# Design review of a nanobody against a Georgenia CarD family transcriptional regulator

Target, a CarD family transcriptional regulator from Georgenia: MKFVPGQVVIHPHHGPATVAQVTTRTIRDRRVRFLTLNVHDPELSVFVPTERAEEIGVRPVVDIDGARDLFKLLLAPGEEKEKVWSRRIKNSTERLRSGDIRTIAGLIRDLTRWNADKRLSFGEMKLLRDACDPFVSELAIALSTTEDEVAAMVDAAALEGTWPSIPESVLAAAS

Starting nanobody, numbered sequentially along its chain: EVQLVESGGGLVQAGGSLRLSCVASGINFRRNYFAWYRQPPGNERDWVATIVITKTTYADSVKGRFTVSRDNAKNTLYLQMNSLEPEDTATYYCWDNRNKIWGQGTLVTVSS

Backbone model:
């Protein structure tokens, strides 16, 4: 993937960001190109070696088919809940740390359903929030809608088994 | 047919202000996201600002001086340029990032 200033990309842990610049620096006799990514929320700059950007998971915003696949994961049957709290939070943390959007969709589904059954611990609530914020922000861009509407779609899919209603205008713009 | 048309360019003295417009047609303007770029004479096209739904981001060289905004009722994107410097001289283009469409550009010349 080639990166250009002004382009919107997804950082696997920070979510949507704009490429601010591509610079070259010499480090230990090697020329290394760096991306400066301006993360949308929270507002901060992240510096990523261009050569490693795709390896670490910097990518385009999912397209409409990708968004549909993520909602399929949110609708799908959940993972069995680990009964031991310390193992459950470790496993959930590892799923979030993966940076893989499909793994993260499954985590959001599971934590959302567990929370509806019995209130999550403070640590688990933090994991759910940390997973949801960038996920919802990306889907809001992909579906050209508000984060509030996407958050409602995610909850409906996870808790009610409701397939999200995607406006025809969004579908037409995406094709 | 998707089309972007920039306007509002011209000659202005250093320290002055201009407001550029980009009128979009043939697209769902409310749900698209856009950017401004500029091409100084004899140079490559440089990024200026991006607007994504509610979030704006700016190149460091224009931050604090330029403001991007949108009027969904008029299908129009704006770039307010204040405290202009001769280095801001360029042809300014709007860009529809979803449809990959450029406008024709509008020339801004800032004299010292």

Every structure and binding outcome here is computed rather than measured.

## R31K, I53T, K55R and Y58N

In the starting binder, Arg31 in CDR1 hydrogen-bonds to target Ser144 and lies against target Val170. In CDR2, Ile53 rests on target Ala140 and Lys55 bonds to the backbone of target His40, while framework Tyr58 grazes target Asn38.

With these four replacements, interaction with the target is predicted to be disfavoured. The mutant cannot be placed reliably, so no single change can be blamed. The starting design remains the incumbent.

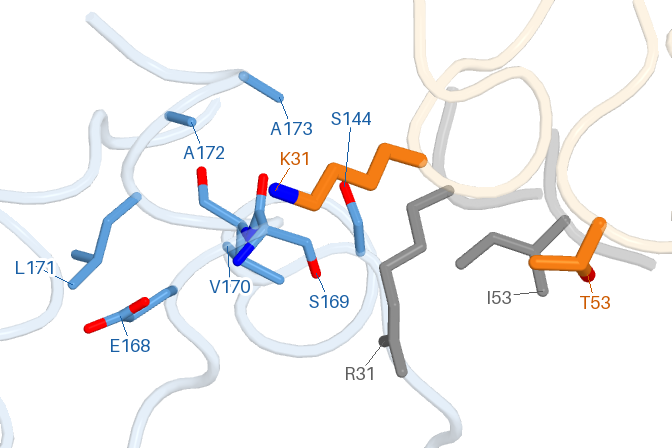
R31K and I53T are laid onto the earlier pose near target Ser144 and Glu168 through Ala173, with old side chains gray, new ones orange and target residues blue. In every panel, a dashed line is a polar contact in that particular model; a bond that most other predictions lack is treated as absent in the text.

## Y33R

Binder Tyr33, in CDR1, sits against target Ile141, a helix residue.

Y33R is flagged for a possible loss of predicted affinity and is dropped. No dependable pose emerges, but a charged side chain plausibly suits this nonpolar surface less well than an aromatic ring.

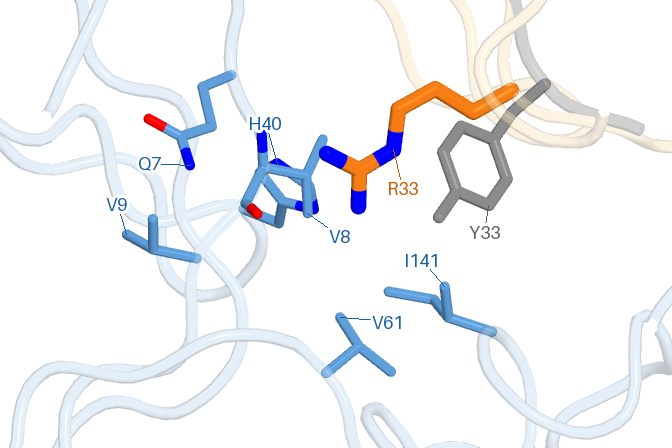
Y33R is laid onto the earlier pose among target Val8, His40, Val61 and Ile141.

## N97Q

Binder Asn97, in CDR3, has no consistent contact with the target. Glutamine keeps its amide and adds a methylene.

With N97Q, predicted binding goes up sharply, and the mutant becomes the incumbent. Gln97 lies against target Gln7 and Val8 and hydrogen-bonds to the latter's backbone, probably because the longer side chain can reach that strand. The pose also shifts. Binder Ile27 gains backbone bonds to target Ser175, binder Asn28 switches to the backbone of target Ser169, and binder Arg31 loses contacts with target Ser144.

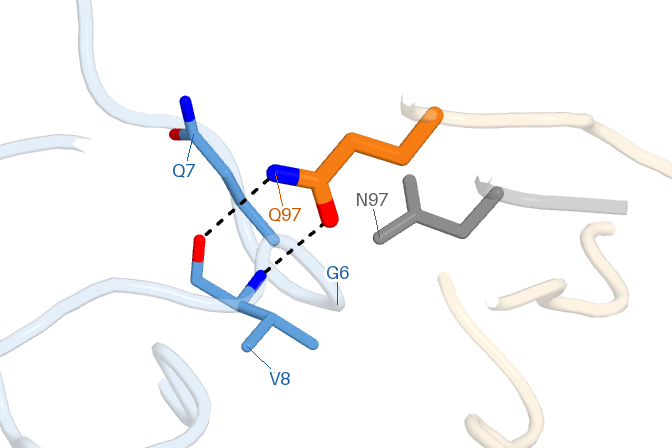
N97Q is shown beside target Gly6, Gln7 and Val8.

## Q97W

Tryptophan replaces binder Gln97, which touches target Gln7 and bonds to the backbone of target Val8.

Our calculations indicate that Q97W strongly disfavours complex formation, so Gln97 stays. The indole rests on target Gly6 and Gln7, but the bond to target Val8 disappears, as do CDR1 bonds to target Ala172 and Ser175. A well-placed amide seems to matter more here than bulk.

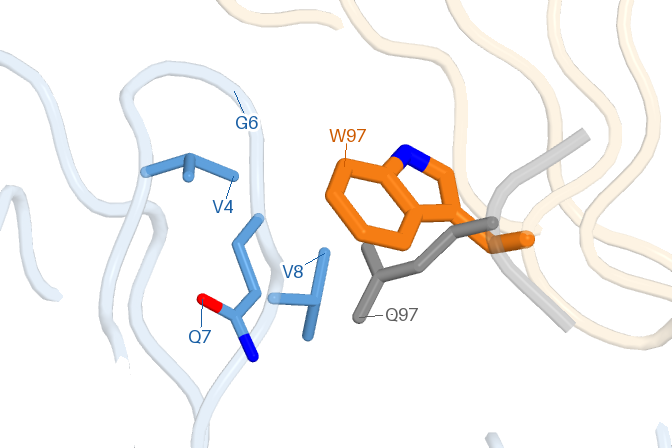
Q97W is shown with target Val4, Gly6, Gln7 and Val8.

## R98K

Binder Arg98, in CDR3, bonds to target Ser144 in the starting design but has no regular partner in the incumbent. Lysine preserves its charge.

Under R98K, interaction is expected to be disfavoured, and the incumbent stands. Lys98 likewise finds no partner, while binder Ile27 and Asn28 lose backbone bonds to target Ser175 and Ala173. Contacts at the replaced position do not explain the result.

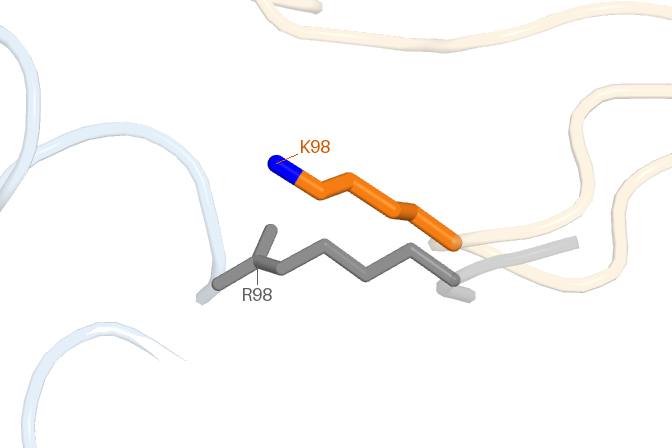
R98K is shown with no target residue close enough to draw.

## G26S

Binder Gly26, in CDR1, only brushes target Ala174 in the C-terminal tail.

G26S raises a flag for a large predicted affinity loss and is not kept. Ser26 makes no lasting contact, and its neighbours Ile27 and Asn28 lose bonds to target Ser175 and Ser169. Glycine may allow a backbone conformation that lays CDR1 along the tail.

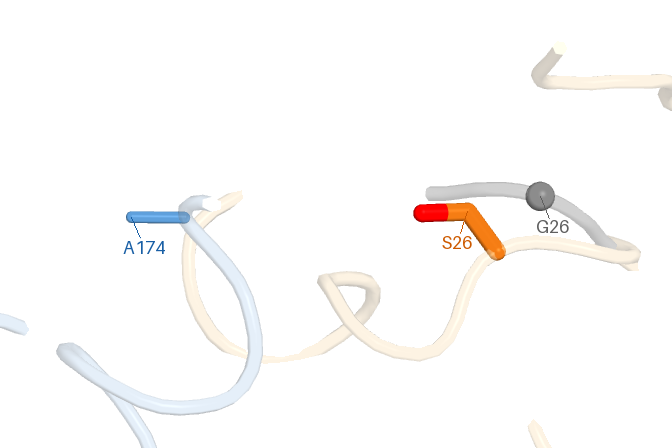
G26S is shown next to target Ala174.

## I27L

Binder Ile27 hydrogen-bonds to target Ser175 through its own backbone. Leucine moves the side-chain branch outward by one carbon.

Modelled binding goes down with I27L, so isoleucine stays. Leu27 has no stable contact, and binder Asn28 loses its backbone bond to target Ala173 and its packing against target Ala174. Branching close to the backbone may help shape the loop.

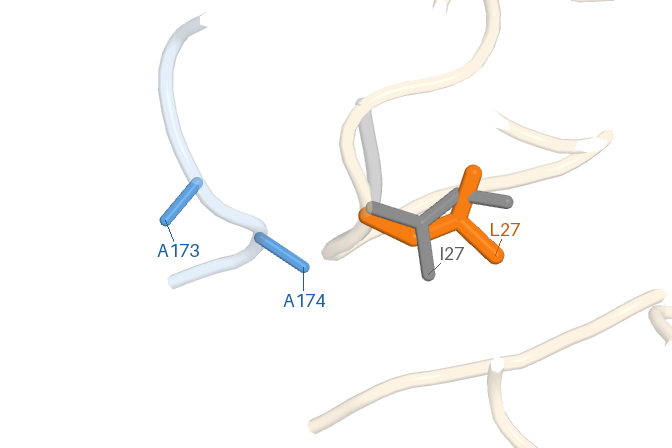
I27L is shown near target Ala173 and Ala174.

## I27Y, R31N, Y33R and T57N

In the incumbent's CDR1, Ile27 bonds to target Ser175, Arg31 contacts target Ile64 and Val170, and Tyr33 covers target Val8 and Ile141. In CDR2, Thr57 bonds to target Thr18.

The calculations indicate that this combination strongly disfavours the complex, and it is dropped. Binder Tyr27 now meets target Ala173, and binder Asn31 moves to target Ser144 and Thr145. Binder Arg33 lies on target Val8, Val61 and Ile141, while binder Asn57 bonds to target Asn38. These contacts apparently fail to offset the tail bonds lost at binder positions 27 and 28, though the individual effects cannot be separated.

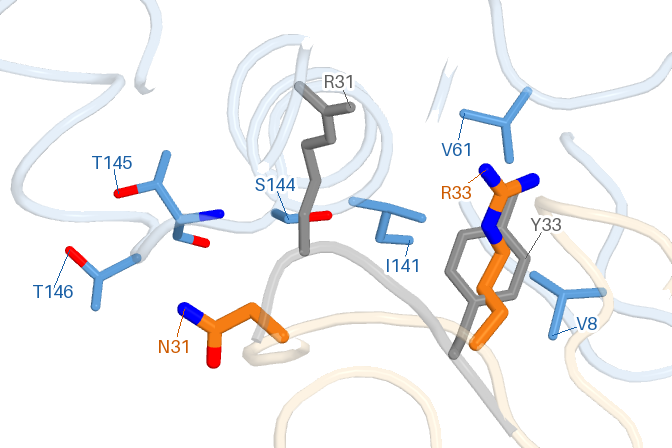
R31N and Y33R are shown with the old binder laid onto the new pose, near target Val8, Val61, Ile141, Ser144 and Thr145.

## Y33K, A35L, I53T and K55S

Binder Tyr33 and Ile53 both touch target Ile141, and binder Ala35 skims target Gly6. Binder Lys55 contacts target His40 and forms a salt bridge with target Glu43.

In this mutant, interaction is predicted to be heavily disfavoured, and the incumbent holds. There is no trustworthy pose to inspect. Reduced nonpolar packing and removal of the salt bridge are both plausible causes.

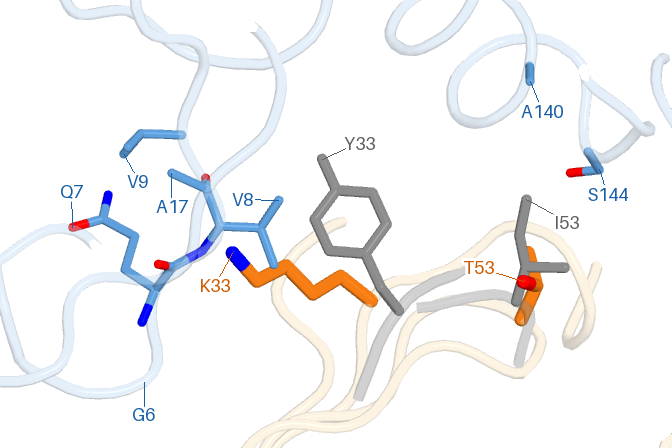
Y33K and I53T are laid onto the earlier pose near target Gly6 through Val9, Ala140 and Ser144.

## I53L, T54D, R98K and K100D

Binder Ile53 leans on target Ile141. Thr54 in CDR2, and Arg98 and Lys100 in CDR3, have no persistent target contacts.

This set is flagged for a possible gain in predicted affinity, and all four replacements enter the incumbent. Leu53 spreads across target Ala140, Ile141 and Ser144, while the other new residues remain unengaged. Broader packing or the more negative charge could contribute, but neither is isolated. The gain comes despite lost CDR1 bonds to target Ala172 and Ser175, and despite R98K faring worse alone.

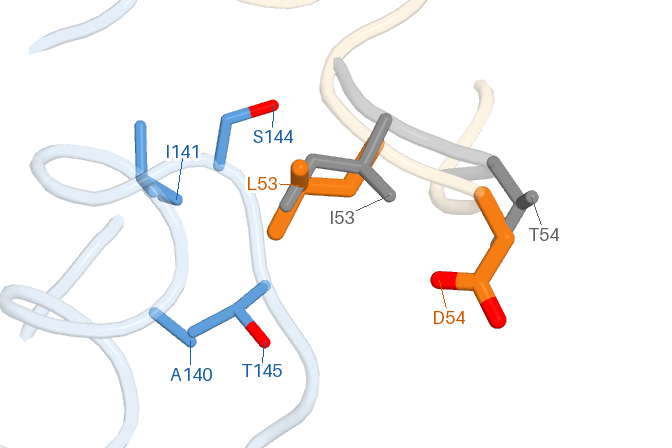
I53L and T54D are shown with target Ala140, Ile141, Ser144 and Thr145.

## R31D, Y33L, K55V and Q97F

Binder Arg31 rests on target Ile64 and Val170, and binder Tyr33 on target Val8 and Ile141. Binder Lys55 pairs with target Glu43, and binder Gln97 bonds to target Val8.

Predicted binding falls steeply with these replacements, and none is kept. The mutant has no well-defined pose. Removing the salt bridge and the strand-binding amide together is probably costly, but the loss cannot be apportioned.

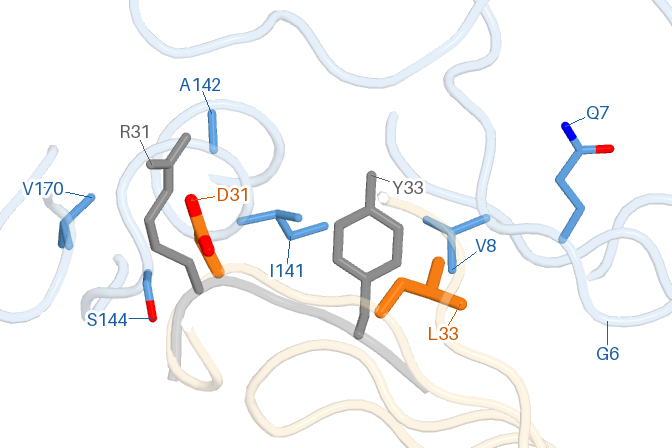
R31D and Y33L are laid onto the earlier pose near target Val8, Ile141, Ser144 and Val170.

## N28D, N32Q, L53G and D100N

Binder Asn28 bonds to the backbone of target Ser169, and binder Leu53 covers target Ala140, Ile141 and Ser144. Binder Asn32 and Asp100 have no regular partners.

Our calculations show this mutant disfavouring complex formation, so the incumbent is unchanged. None of the new residues holds a target contact, although binder Tyr33 picks up target Val61. The missing hydrogen bond and leucine packing are both likely contributors.

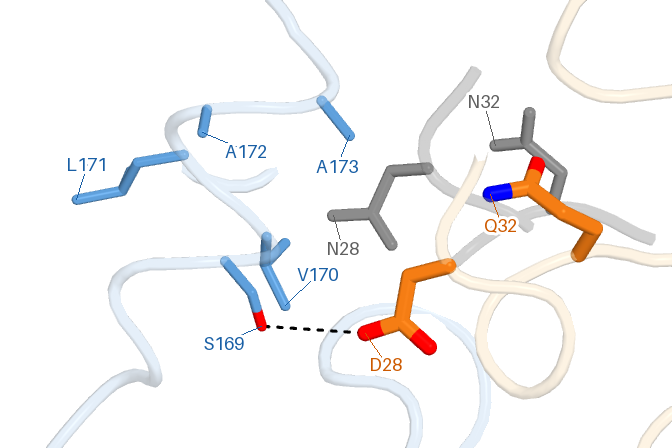
N28D and N32Q are shown near target Ser169 through Ala173.

## N28S, Y33R, V52F and L53Q

Binder Asn28 bonds to target Ser169. Binder Tyr33 and Val52 share target Val8 and Ile141, with binder Leu53 alongside on target Ala140, Ile141 and Ser144.

Under these replacements, interaction is expected to be strongly disfavoured, and the mutant is set aside. Its placement is uncertain. Adding charge, bulk and polarity to one nonpolar cluster may disrupt its fit.

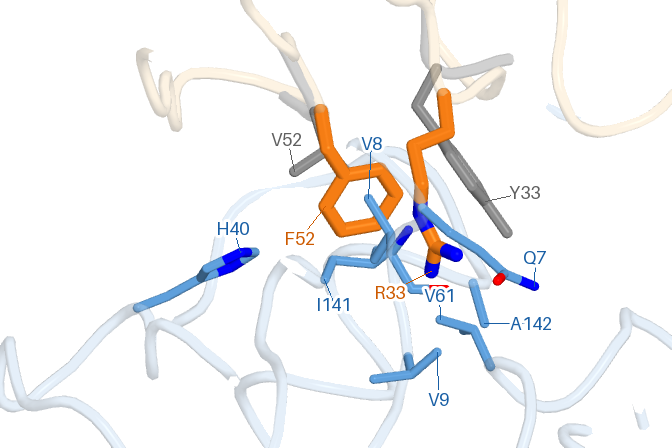
V52F and Y33R are laid onto the earlier pose among target Val8, His40, Val61 and Ile141.

## N99E

Binder Asn99, in CDR3, makes no sustained target contact. Glutamate adds length and a negative charge.

N99E is flagged for a possible gain in computed affinity and joins the incumbent. Glu99 has no steady partner either, yet binder Ile27 regains its bonds to target Ser175 and binder Asn28 its bond to target Ala172. The effect appears indirect, and the contacts do not reveal its route.

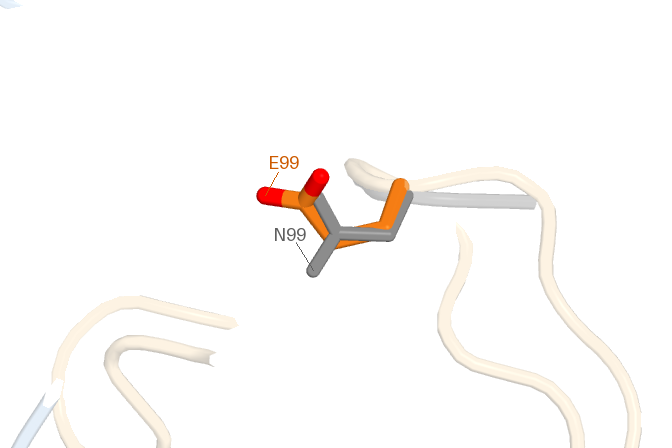
N99E is shown with no target residue near enough to draw.

## N28D

Binder Asn28 now bonds to the backbones of target Ser169, Val170 and Ala172, and pairs backbone to backbone with target Ala173. Aspartate has nearly the same shape.

With N28D alone, modelled binding drops sharply, so asparagine stays. Asp28 keeps none of these bonds, the pose shifts, and binder Ile27 and Arg31 lose bonds to target Ser175 and Val170. The likely reason is that an amide can donate hydrogen bonds to backbone carbonyls, whereas a carboxylate cannot.

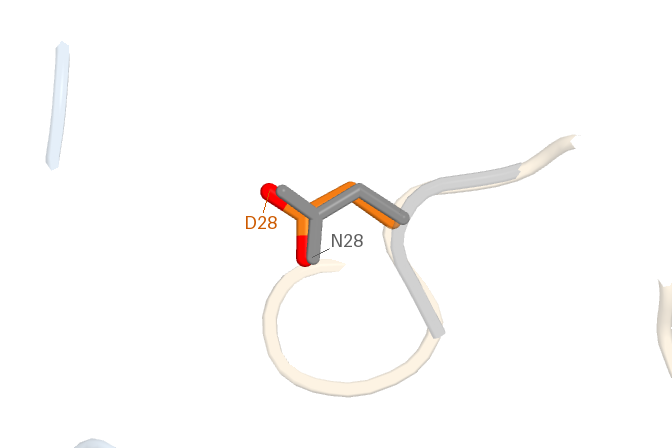
N28D is shown with the old binder laid onto the new pose and no target residue close enough to draw.

## T57I

Binder Thr57 touches and hydrogen-bonds to target Thr18. Isoleucine keeps the branching but lacks the hydroxyl.

Our calculations indicate that T57I is roughly neutral toward complex formation, and the incumbent is retained. Ile57 loses the bond but lies against target Thr18 and His40, so added packing may compensate.

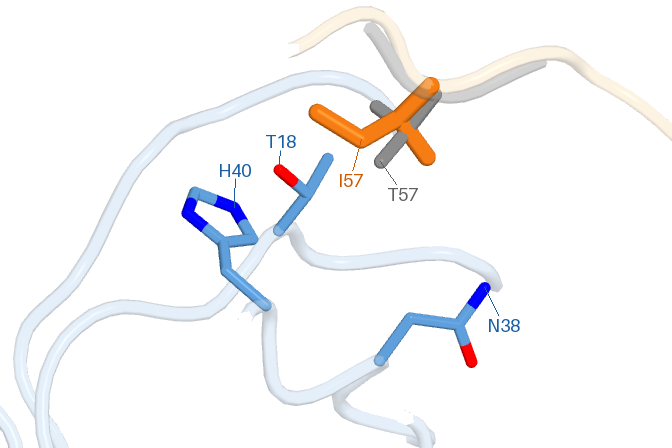
T57I is shown with target Thr18, Asn38 and His40.

## The design carrying I53L, T54D, N97Q, R98K, N99E and K100D

The best design overall has a confidently modelled interface and is predicted to bind far better than the start.

Final sequence: EVQLVESGGGLVQAGGSLRLSCVASGINFRRNYFAWYRQPPGNERDWVATIVLDKTTYADSVKGRFTVSRDNAKNTLYLQMNSLEPEDTATYYCWDQKEDIWGQGTLVTVSS

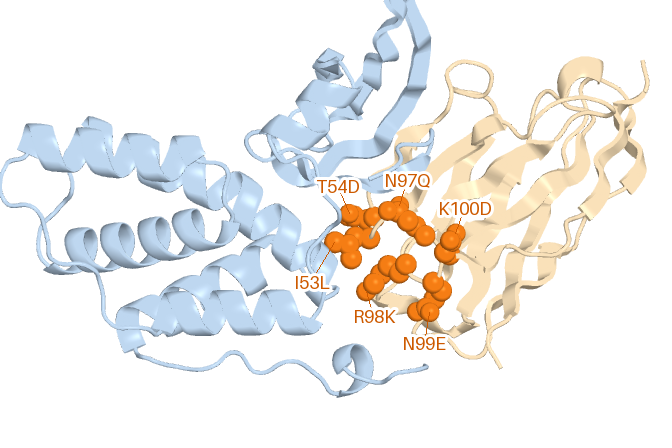
The final complex shows the target in pale blue and the binder in pale orange, with side chains that differ from the start as orange spheres.

## What this target wants from a binder

The predictions favour amides that reach the target's exposed backbone: binder Gln97 for the strand at target Val8, and binder Asn28 for target Ser169 through Ala173. They also favour keeping binder Gly26 and Ile27, probably to align CDR1 with the tail, which binder Phe29, Arg30, Arg31 and Asn75 also engage.

Over target Val8, Ala140 and Ile141, the favoured cover is aromatic and aliphatic, supplied by binder Tyr33, Val52 and Leu53. Binder Lys55 provides a positive charge for target Glu43, though positions 52, 53 and 55 are only tested in combinations. Binder Tyr37, Trp47 and Thr50 contact the region around target Pro5, Gly6 and Thr18 and are never varied. Binder position 57 accepts threonine or isoleucine, and Glu99 is favoured without a steady contact.

The predictions argue against aspartate at binder position 28, tryptophan at 97, arginine at 33, and even modest changes such as G26S and I27L.